Fitting a nanobody to a bacterial calcineurin-like phosphoesterase domain protein

How does a loop hold on to a stretch of β-strands? Strands can offer backbone groups that need precisely aligned hydrogen-bond partners, alongside greasy side chains that need complementary shapes to cover them. That is the problem posed by this site on a bacterial calcineurin-like phosphoesterase domain-containing protein, and the binder is a 126-residue nanobody. All structures and outcomes here are computed predictions, with no experimental check.

Target sequence: MEETCYSIDIQGARIIALNSHRQQADQVPWLEERLKNNPNRWTIVTFHHPILSSAKGRDNKELRDLWKPVFDKYKVDLVLQGHDHTYARAGFEKVPSSINAKQKSGTMYVVSVSGSKMYDLVPQDWMARRGEDTQLYQIVRVERDRIVYESRTATGEKYDAFELRKRPGRANDLIDRNPKTPERRRPATKPPAE

Starting nanobody: QVQLVESGGGLVQAGGSLRLSCAASGRTSRVLVVGWFRQAPGKEREIVGAINLLGINTYYADSVRGRVTISRDYAQNTVYLQMNSLKPEDTAVYYCAATNVIILGKIRKEELYAYWGQGTQVTVSS

Modelled complex:
Amino acid sequence: MEETCYSIDIQGARIIALNSHRQQADQVPWLEERLKNNPNRWTIVTFHHPILSSAKGRDNKELRDLWKPVFDKYKVDLVLQGHDHTYARAGFEKVPSSINAKQKSGTMYVVSVSGSKMYDLVPQDWMARRGEDTQLYQIVRVERDRIVYESRTATGEKYDAFELRKRPGRANDLIDRNPKTPERRRPATKPPAE
Amino acid sequence: QVQLVESGGGLVQAGGSLRLSCAASGRTSRVLVVGWFRQAPGKEREIVGAINLLGINTYYADSVRGRVTISRDYAQNTVYLQMNSLKPEDTAVYYCAATNVIILGKIRKEELYAYWGQGTQVTVSS
Repeated sequence: MEETCYSIDIQGARIIALNSHRQQADQVPWLEERLKNNPNRWTIVTFHHPILSSAKGRDNKELRDLWKPVFDKYKVDLVLQGHDHTYARAGFEKVPSSINAKQKSGTMYVVSVSGSKMYDLVPQDWMARRGEDTQLYQIVRVERDRIVYESRTATGEKYDAFELRKRPGRANDLIDRNPKTPERRRPATKPPAE
Repeated sequence: QVQLVESGGGLVQAGGSLRLSCAASGRTSRVLVVGWFRQAPGKEREIVGAINLLGINTYYADSVRGRVTISRDYAQNTVYLQMNSLKPEDTAVYYCAATNVIILGKIRKEELYAYWGQGTQVTVSS
């Protein structure tokens, strides 16, 4: 468990890496301790298998039911998920809290391609920016009162961007900086559903 | 302010090995990623590889993958580039560079790096 599960405090953020491959439930007490005893202004969680998935056949409801309530309880700011080999970034107001479905999570979720394999994206209501068949990298700058996020193509073109701004005593503000260029999508190759 | 100093360059025969060092000083708590770049005569500078100094990830360009290793010595604030099976095509000035942002994915863009060393020459004879 601890071989791939760790936390690091840096520049006013706690970065928590979880192991989504195994022992996911066993990590919950450790995760809660890291979140409860966090003196930092910012909390970022990262792991491989997404709980808000962008790729066909890659949804992980059991893991979501296990980890998302913890993220919502402790108000995680940003979740960076890999594995799907497609890109999706949440609409900030489109992800409900697992603790109170009438409230918004307040957590920004991103799933991003980290390898050369490309999968079909499954569009979902929580998504505000989508991408498939495109290798992307991400730049995350942590400042005292904001996180600045950019996702860029291999040639350096900005594909997605946002800022999270810390607000005392309430949910972060989101400033959406999506360049509004056409989403990169595969041509349709399957018969339409009825 | 961060200062980076490369060392360990020199002349080496093809098939040989060389280890470059990048020593960081100054506000090293602001150094999150160290990248190694190289520039051969008449070519644009290109990434060789990078290491996240949080100990999590490394990246290697395809042209050197399997032949290089990037590592860190926390006690000396030093990053190493170990190069093996060197080829004449590896002849270049090698630079280390650092940034204070988190970079995820394949990192190739030198404009993301705020601090640069002066470079060290590596010459691989045939």

Residues are numbered sequentially along each chain, not by an antibody scheme. At the start, the binder's CDR3 loop makes backbone hydrogen bonds from Ile102 to target Val140 and from Leu104 to target Gln138. Binder Val101 and Leu112 lie against target Ile139, while Leu32 in CDR1 meets target Ile10 and Leu54 in CDR2 meets target Ile15. Each step makes substitutions in the incumbent, the best binder so far, and is judged against it.

Q: What's the likely effect of Ile56→Gly/Lys109→Ile?

A: Likely a loss in binding. In the incumbent, Ile56 in CDR2 grazes target Tyr6, and Lys109 in CDR3 brushes target Tyr137 and the loop from Ala154 to Gly156. The variant has no reliable docked position. Such light contacts do not explain the loss, and neither substitution can be singled out.

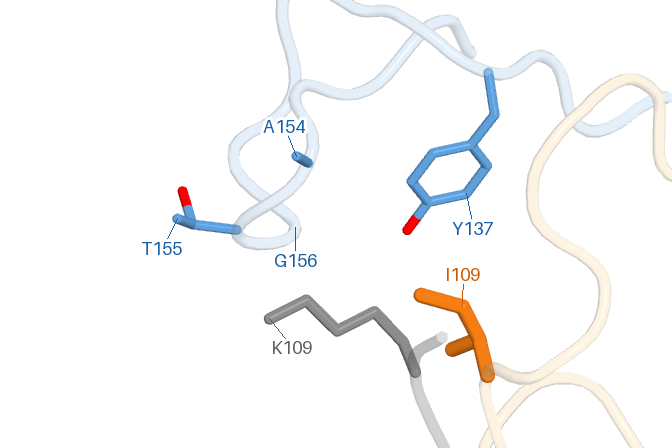
Lys109→Ile near target Tyr137, Ala154 and Thr155, with the old side chain gray, the new one orange and target residues blue. The close-ups each come from a single predicted structure, whose polar contacts are dashed; the description keeps to bonds found in a majority of the models.

Q: Is Ile102→Glu/Lys106→Gly predicted to improve on the incumbent?

A: No, it is a large step backward, and the model cannot place the binder with confidence. Both positions are in CDR3, where Ile102 rests on target Val140 and Lys106 only skims target Tyr137. A carboxylate is costly to bury against valine, so Glu102 is the likelier culprit, though glycine may also loosen the loop.

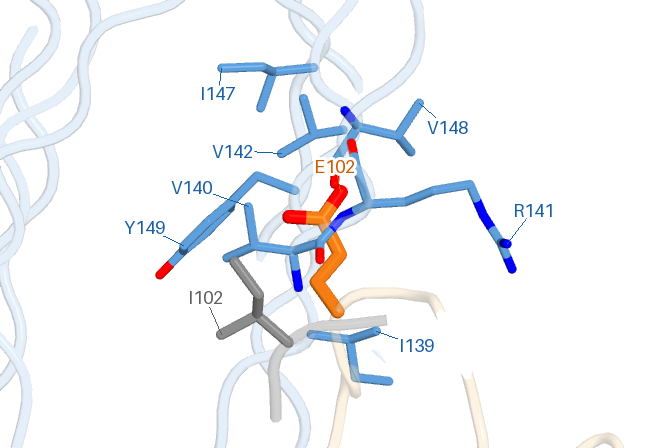
Ile102→Glu, overlaid on the incumbent's pose, near target Ile139, Val140 and Val142.

Q: Is Leu104→His/Gly105→Tyr/Lys109→Trp likely to gain or lose affinity?

A: Likely to lose a great deal, with no dependable pose. Leu104 lies against target Gln138 and pairs with its backbone, while Gly105 and Lys109 sit lightly by target Tyr137. Three new rings in CDR3 may be more than this stretch can accommodate.

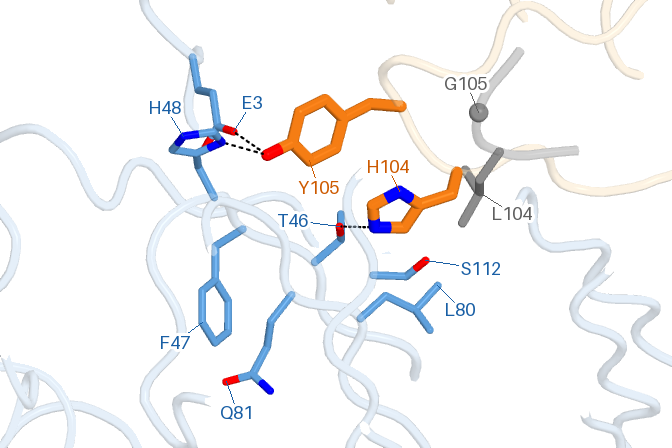
Leu104→His and Gly105→Tyr, with target Thr46, His48 and Leu80.

Q: Is Leu54→Lys/Ile102→Leu/Leu112→Phe bad news for binding?

A: Yes, the prediction is very bad news, and the docking becomes uncertain. The original residues cover target Ile15, Val140 and Ile139, respectively. Lysine brings charge to a greasy contact, leucine moves a branch point, and phenylalanine adds a rigid ring. Any of these could spoil the fit.

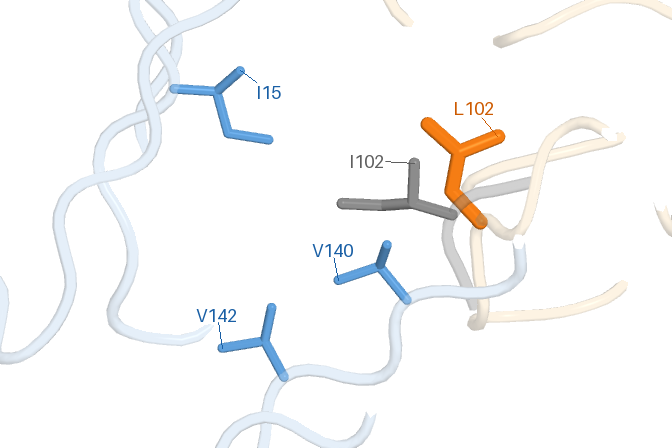
Ile102→Leu, overlaid on the incumbent's pose, beside target Ile15, Val140 and Val142.

Q: What does Thr28→Asp/Ile103→Leu/Lys106→Arg do to binding?

A: It is predicted to enhance binding, and this variant becomes the incumbent. Ile103 only brushed target Tyr137 and Gln138, whereas Leu103 settles against Ile139. Arg106 reaches target Gln135, and position 28 in CDR1 makes no lasting contact before or after. Elsewhere, binder Arg30 gains a hydrogen bond to the backbone of target Asp9, and Ile102 now also meets target Ile15. Better seating of CDR3 is a plausible cause, though the substitutions are not tested separately.

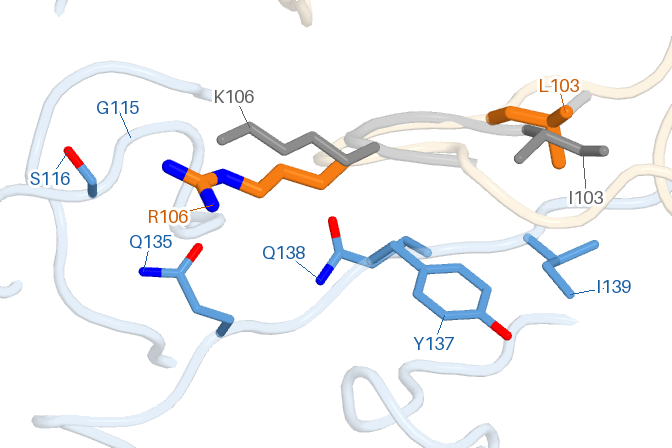
Lys106→Arg and Ile103→Leu, with target Gln135, Tyr137, Gln138 and Ile139.

Q: How does binding shift, if at all, with Ile102→Val/Leu104→Tyr?

A: Predicted binding shifts sharply downward, and no trustworthy pose remains. Ile102 spans target Ile15 and Val140, and Leu104 fits against target Leu80 and Gln138. Valine may fall short at one spot while tyrosine overfills the other, and either could disturb the backbone pairing these positions provide.

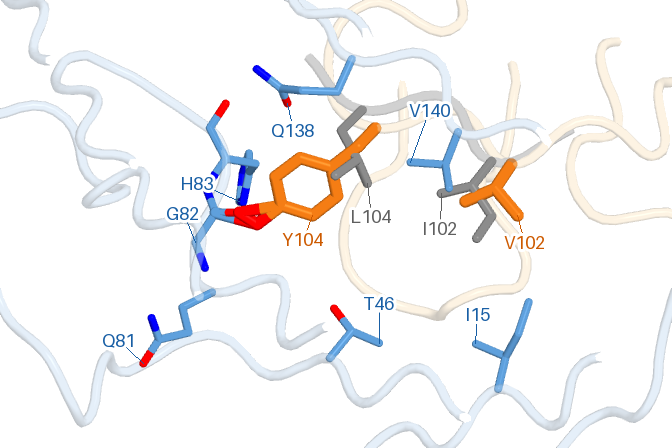
Leu104→Tyr and Ile102→Val, with target Ile15, Thr46, Gln138 and Val140.

Q: What's the likely effect of Gly105→Asn/Arg106→Trp?

A: Likely a large loss in binding, with the binder's placement unresolved. Gly105 passes close to target Leu136 and Tyr137, and Arg106 leans on target Gln135. The loop may need glycine's small size or backbone freedom here, or tryptophan may be too bulky to replace a flexible arginine.

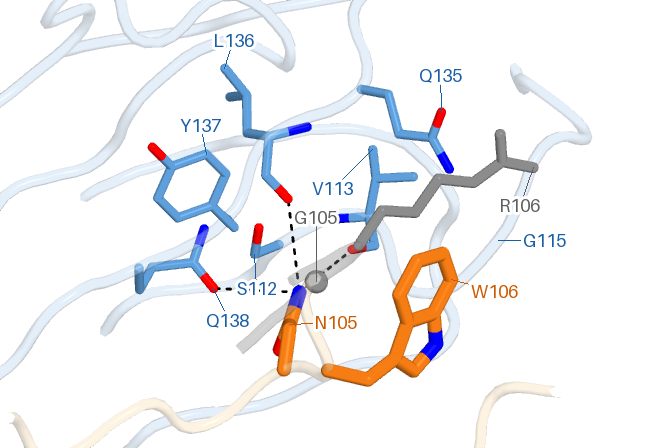
Gly105→Asn and Arg106→Trp near target Gln135, Leu136 and Tyr137.

Q: Is Ile56→Asp/Leu112→Lys predicted to improve on the incumbent?

A: No, it is a long way backward, without a credible docked arrangement. Ile56 now rests on target Thr46, and Leu112 covers target Tyr137 and Ile139. Both substitutions put charge where hydrocarbon met the target, and the cost of stripping water from those charges probably goes unpaid.

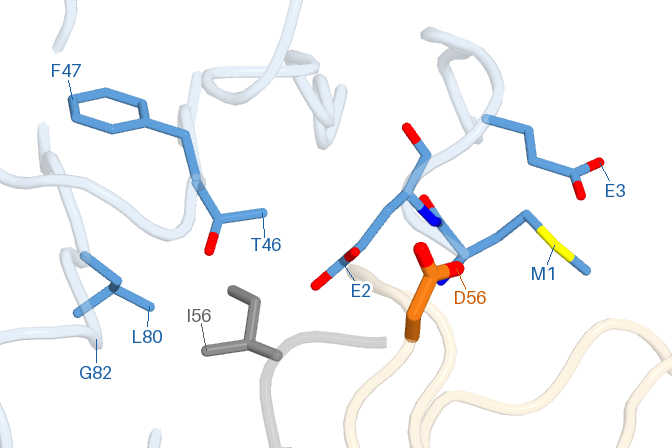
Ile56→Asp, overlaid on the incumbent's pose, near target Glu3, Thr46 and Leu80.

Q: Is Leu32→Ile/Leu103→Asp/Lys109→Arg likely to gain or lose affinity?

A: Likely to lose heavily, and the model finds no convincing complex. The original residues contact target Ile10, Ile139 and Thr155, respectively. Aspartate facing Ile139 is the clearest chemical mismatch, but the two conservative swaps cannot be assumed harmless.

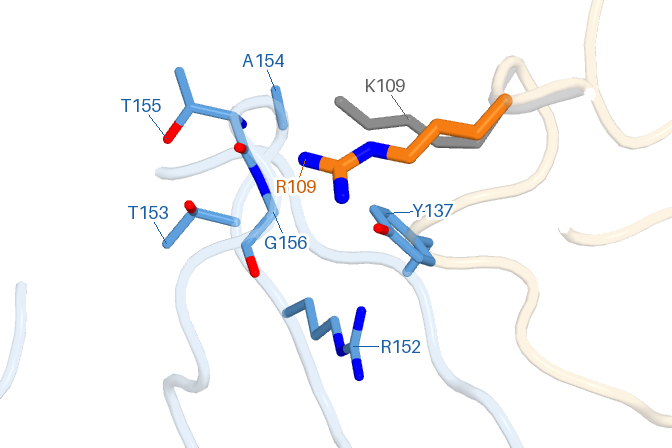
Lys109→Arg, overlaid on the incumbent's pose, near target Tyr137, Ala154 and Thr155.

Q: Is Val31→Thr bad news for binding?

A: Yes, it is predicted to be very bad news, leaving the pose in doubt. Val31 in CDR1 has no persistent contact with the target, so the contacts do not explain this. Exchanging a methyl for a hydroxyl might unsettle the loop that presents its neighbors Arg30 and Leu32.

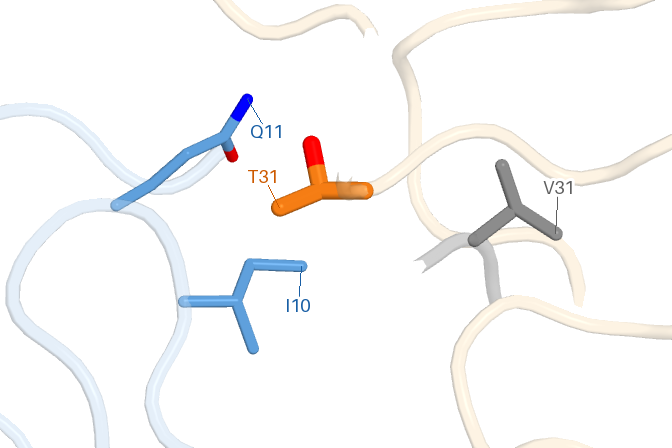
Val31→Thr, with target Ile10 and Gln11.

Q: What does Leu53→Pro/Leu103→Gly/Leu112→Ile do to binding?

A: It is expected to impair binding severely, and no clear pose emerges. Leu53 in CDR2 touches target Ile8 and hydrogen-bonds through its backbone to target Tyr6. Proline constrains that backbone and removes its amide hydrogen. Meanwhile Gly103 gives up the side chain that covered target Ile139, and Ile112 reshapes another that met Ile139 and Tyr137. All three could contribute.

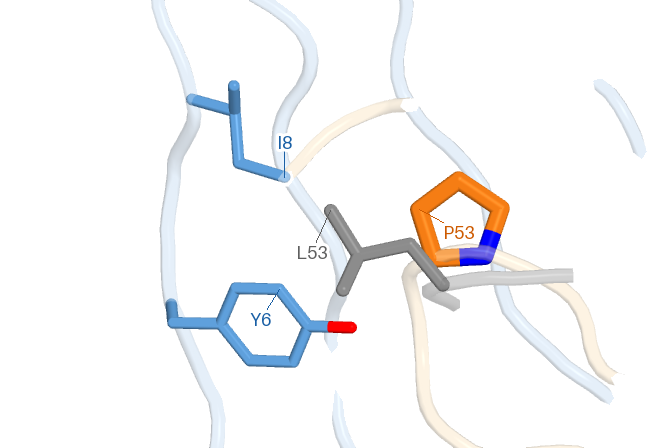
Leu53→Pro, overlaid on the incumbent's pose, beside target Tyr6 and Ile8.

Q: How does binding shift, if at all, with Gly55→Leu/Val101→Leu?

A: Predicted binding shifts strongly upward, giving a new incumbent. Val101 in CDR3 had come to only graze target Ile139 and Val140, while the longer Leu101 lies firmly against Ile139 and Arg141. In CDR2, Leu55 lightly touches target Tyr6 and Thr46, where glycine made no stable contact.

The rest of the interface adjusts too. Binder Leu32 gains target Ile8 as Leu53 loses it, Ile56 gains target Tyr6, and Leu112 loses target Tyr137. The extra hydrophobic reach of Leu101 is an attractive explanation, but Leu55 may share the credit.

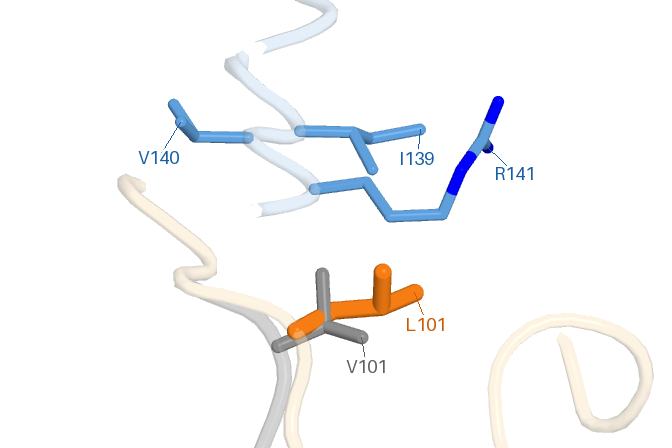
Val101→Leu against target Ile139, Val140 and Arg141.

Q: What's the likely effect of Lys109→Ile on its own?

A: Likely a gain in binding, and it is carried forward. Lysine only skimmed target Tyr137, Thr155 and Gly156. Isoleucine sits against Tyr137, presumably giving the ring a better nonpolar partner, and binder Arg106 gains a hydrogen bond to the backbone of target Ala154. This same substitution belonged to the losing pair in the first step, so its partner or the surrounding sequence evidently matters.

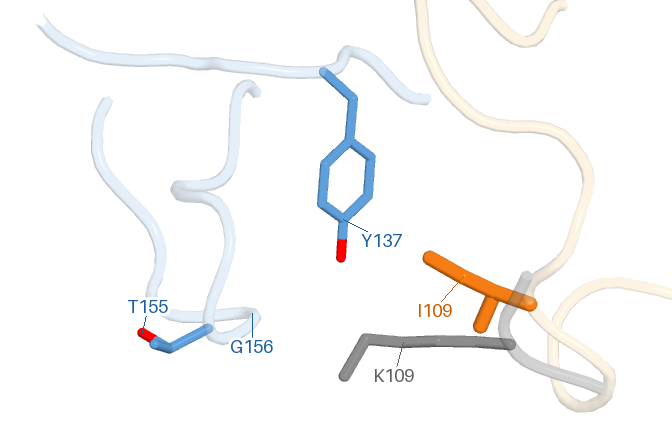
Lys109→Ile near target Tyr137, Thr155 and Gly156.

Q: Is Leu55→Ile/Ile109→Tyr predicted to improve on the incumbent?

A: No, it is a large step backward. Locally it looks attractive: Ile55 makes a backbone hydrogen bond to target Tyr6, and Tyr109 keeps the contact with target Tyr137 while bonding to the backbone of Ala154. However, binder Leu32 loses target Ile8, and Asn100 in CDR3 loses target Ile10 and Gln11. The new bonds seem to come at the price of a poorer fit elsewhere.

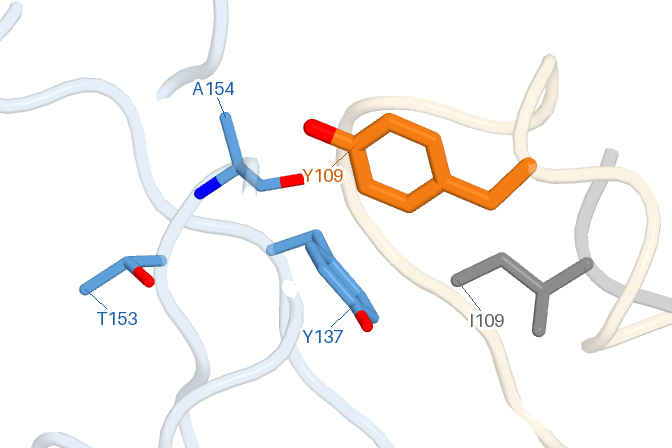
Ile109→Tyr, with target Tyr137, Thr153 and Ala154.

Q: Is Arg106→Leu likely to gain or lose affinity?

A: Likely to lose a great deal. Arginine lies along target Tyr137 and Ala154 and hydrogen-bonds to the Ala154 backbone. Leucine touches both, plus Gln135 and Leu136, but its side chain cannot make that bond.

Binder Asn100 gains a backbone hydrogen bond to target Gln11, Arg108 bonds to target Gln135, and Ile109 reaches target Ala154. Yet Leu32 again loses target Ile8, and Asn100 no longer nestles against target Ile10 and Gln11. Arginine's polar tip probably helps hold the whole binder in register.

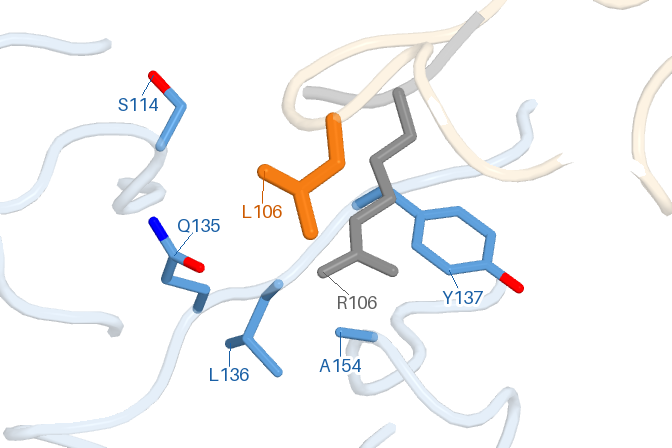
Arg106→Leu among target Gln135, Leu136, Tyr137 and Ala154.

Q: Is Leu32→Ile/Leu103→Ile bad news for binding?

A: Yes, very bad news in the prediction, although both substitutions merely exchange isomers. Ile32 keeps target Ile10 but loses Ile8, and Ile103 leaves target Ile139 to brush Gln138. Binder Asn100 also loses target Ile10 and Gln11, and Arg106 loses its bond to target Ala154. Leucine branches farther from the backbone, which may give it the reach needed at one or both positions.

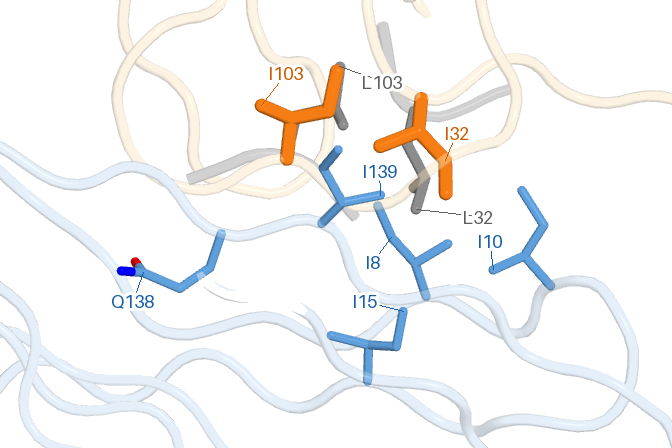
Leu32→Ile and Leu103→Ile, with target Ile8, Ile10, Gln138 and Ile139.

Q: What does Ile56→Gly alone do to binding?

A: It leaves predicted binding about unchanged, so the incumbent stays. Ile56 only grazes target Tyr6, and glycine makes no regular contact, so little appears to be lost. Neither substitution from the first step is harmful in this later sequence, which suggests that an outcome depends on the rest of the binder.

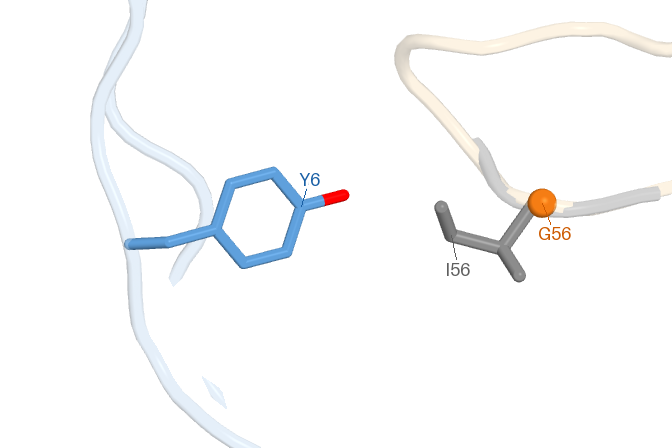
Ile56→Gly near target Tyr6.

The best design is therefore the one reached with Lys109→Ile alone. It carries Thr28→Asp/Gly55→Leu/Val101→Leu/Ile103→Leu/Lys106→Arg/Lys109→Ile, has a confidently modelled interface, and is predicted to bind far better than the starting nanobody.

Final nanobody: QVQLVESGGGLVQAGGSLRLSCAASGRDSRVLVVGWFRQAPGKEREIVGAINLLLINTYYADSVRGRVTISRDYAQNTVYLQMNSLKPEDTAVYYCAATNLILLGRIRIEELYAYWGQGTQVTVSS

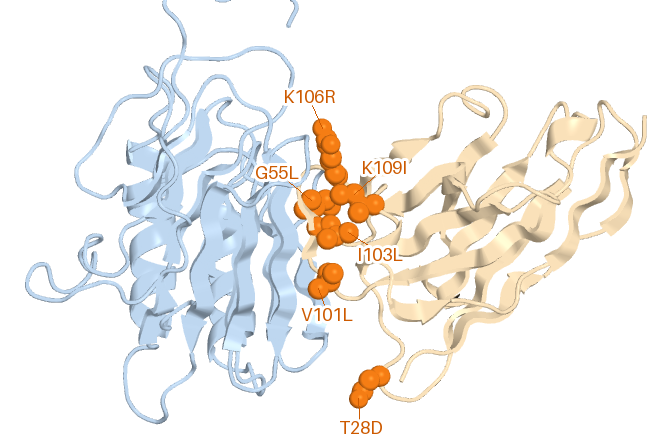
The whole final complex, with the target pale blue, the binder pale orange and side chains that differ from the start as orange spheres.

What does this target want from a binder? The predictions favor a CDR3 that pairs its backbone with target Gln138 and Val140 and covers the surrounding surface with aliphatic side chains. Binder Ile102 fits target Ile15 and Val140, Leu104 fits target Leu80 and Gln138, and leucines at 101, 103 and 112 gather around target Ile139. Beside target Tyr137, they favor a nonpolar Ile109 and an Arg106 able to bond to the backbone of target Ala154.

Across the site, the favored arrangement keeps binder Arg30 and Leu32 on target Ile8 and Ile10, Asn100 on target Ile10 and Gln11, and Leu54 on target Ile15 with a backbone bond to Tyr6. Binder Val31 is worth retaining despite its lack of steady contact, whereas the side chain at 56 looks dispensable in the final design.

With the caveat that most substitutions come in groups, the predictions disfavor charges on the greasy contacts, bulky rings in the middle of CDR3, and treating leucine and isoleucine as interchangeable. They also disfavor local gains, even new hydrogen bonds, that loosen the hold on target Ile8, Ile10 and Gln11.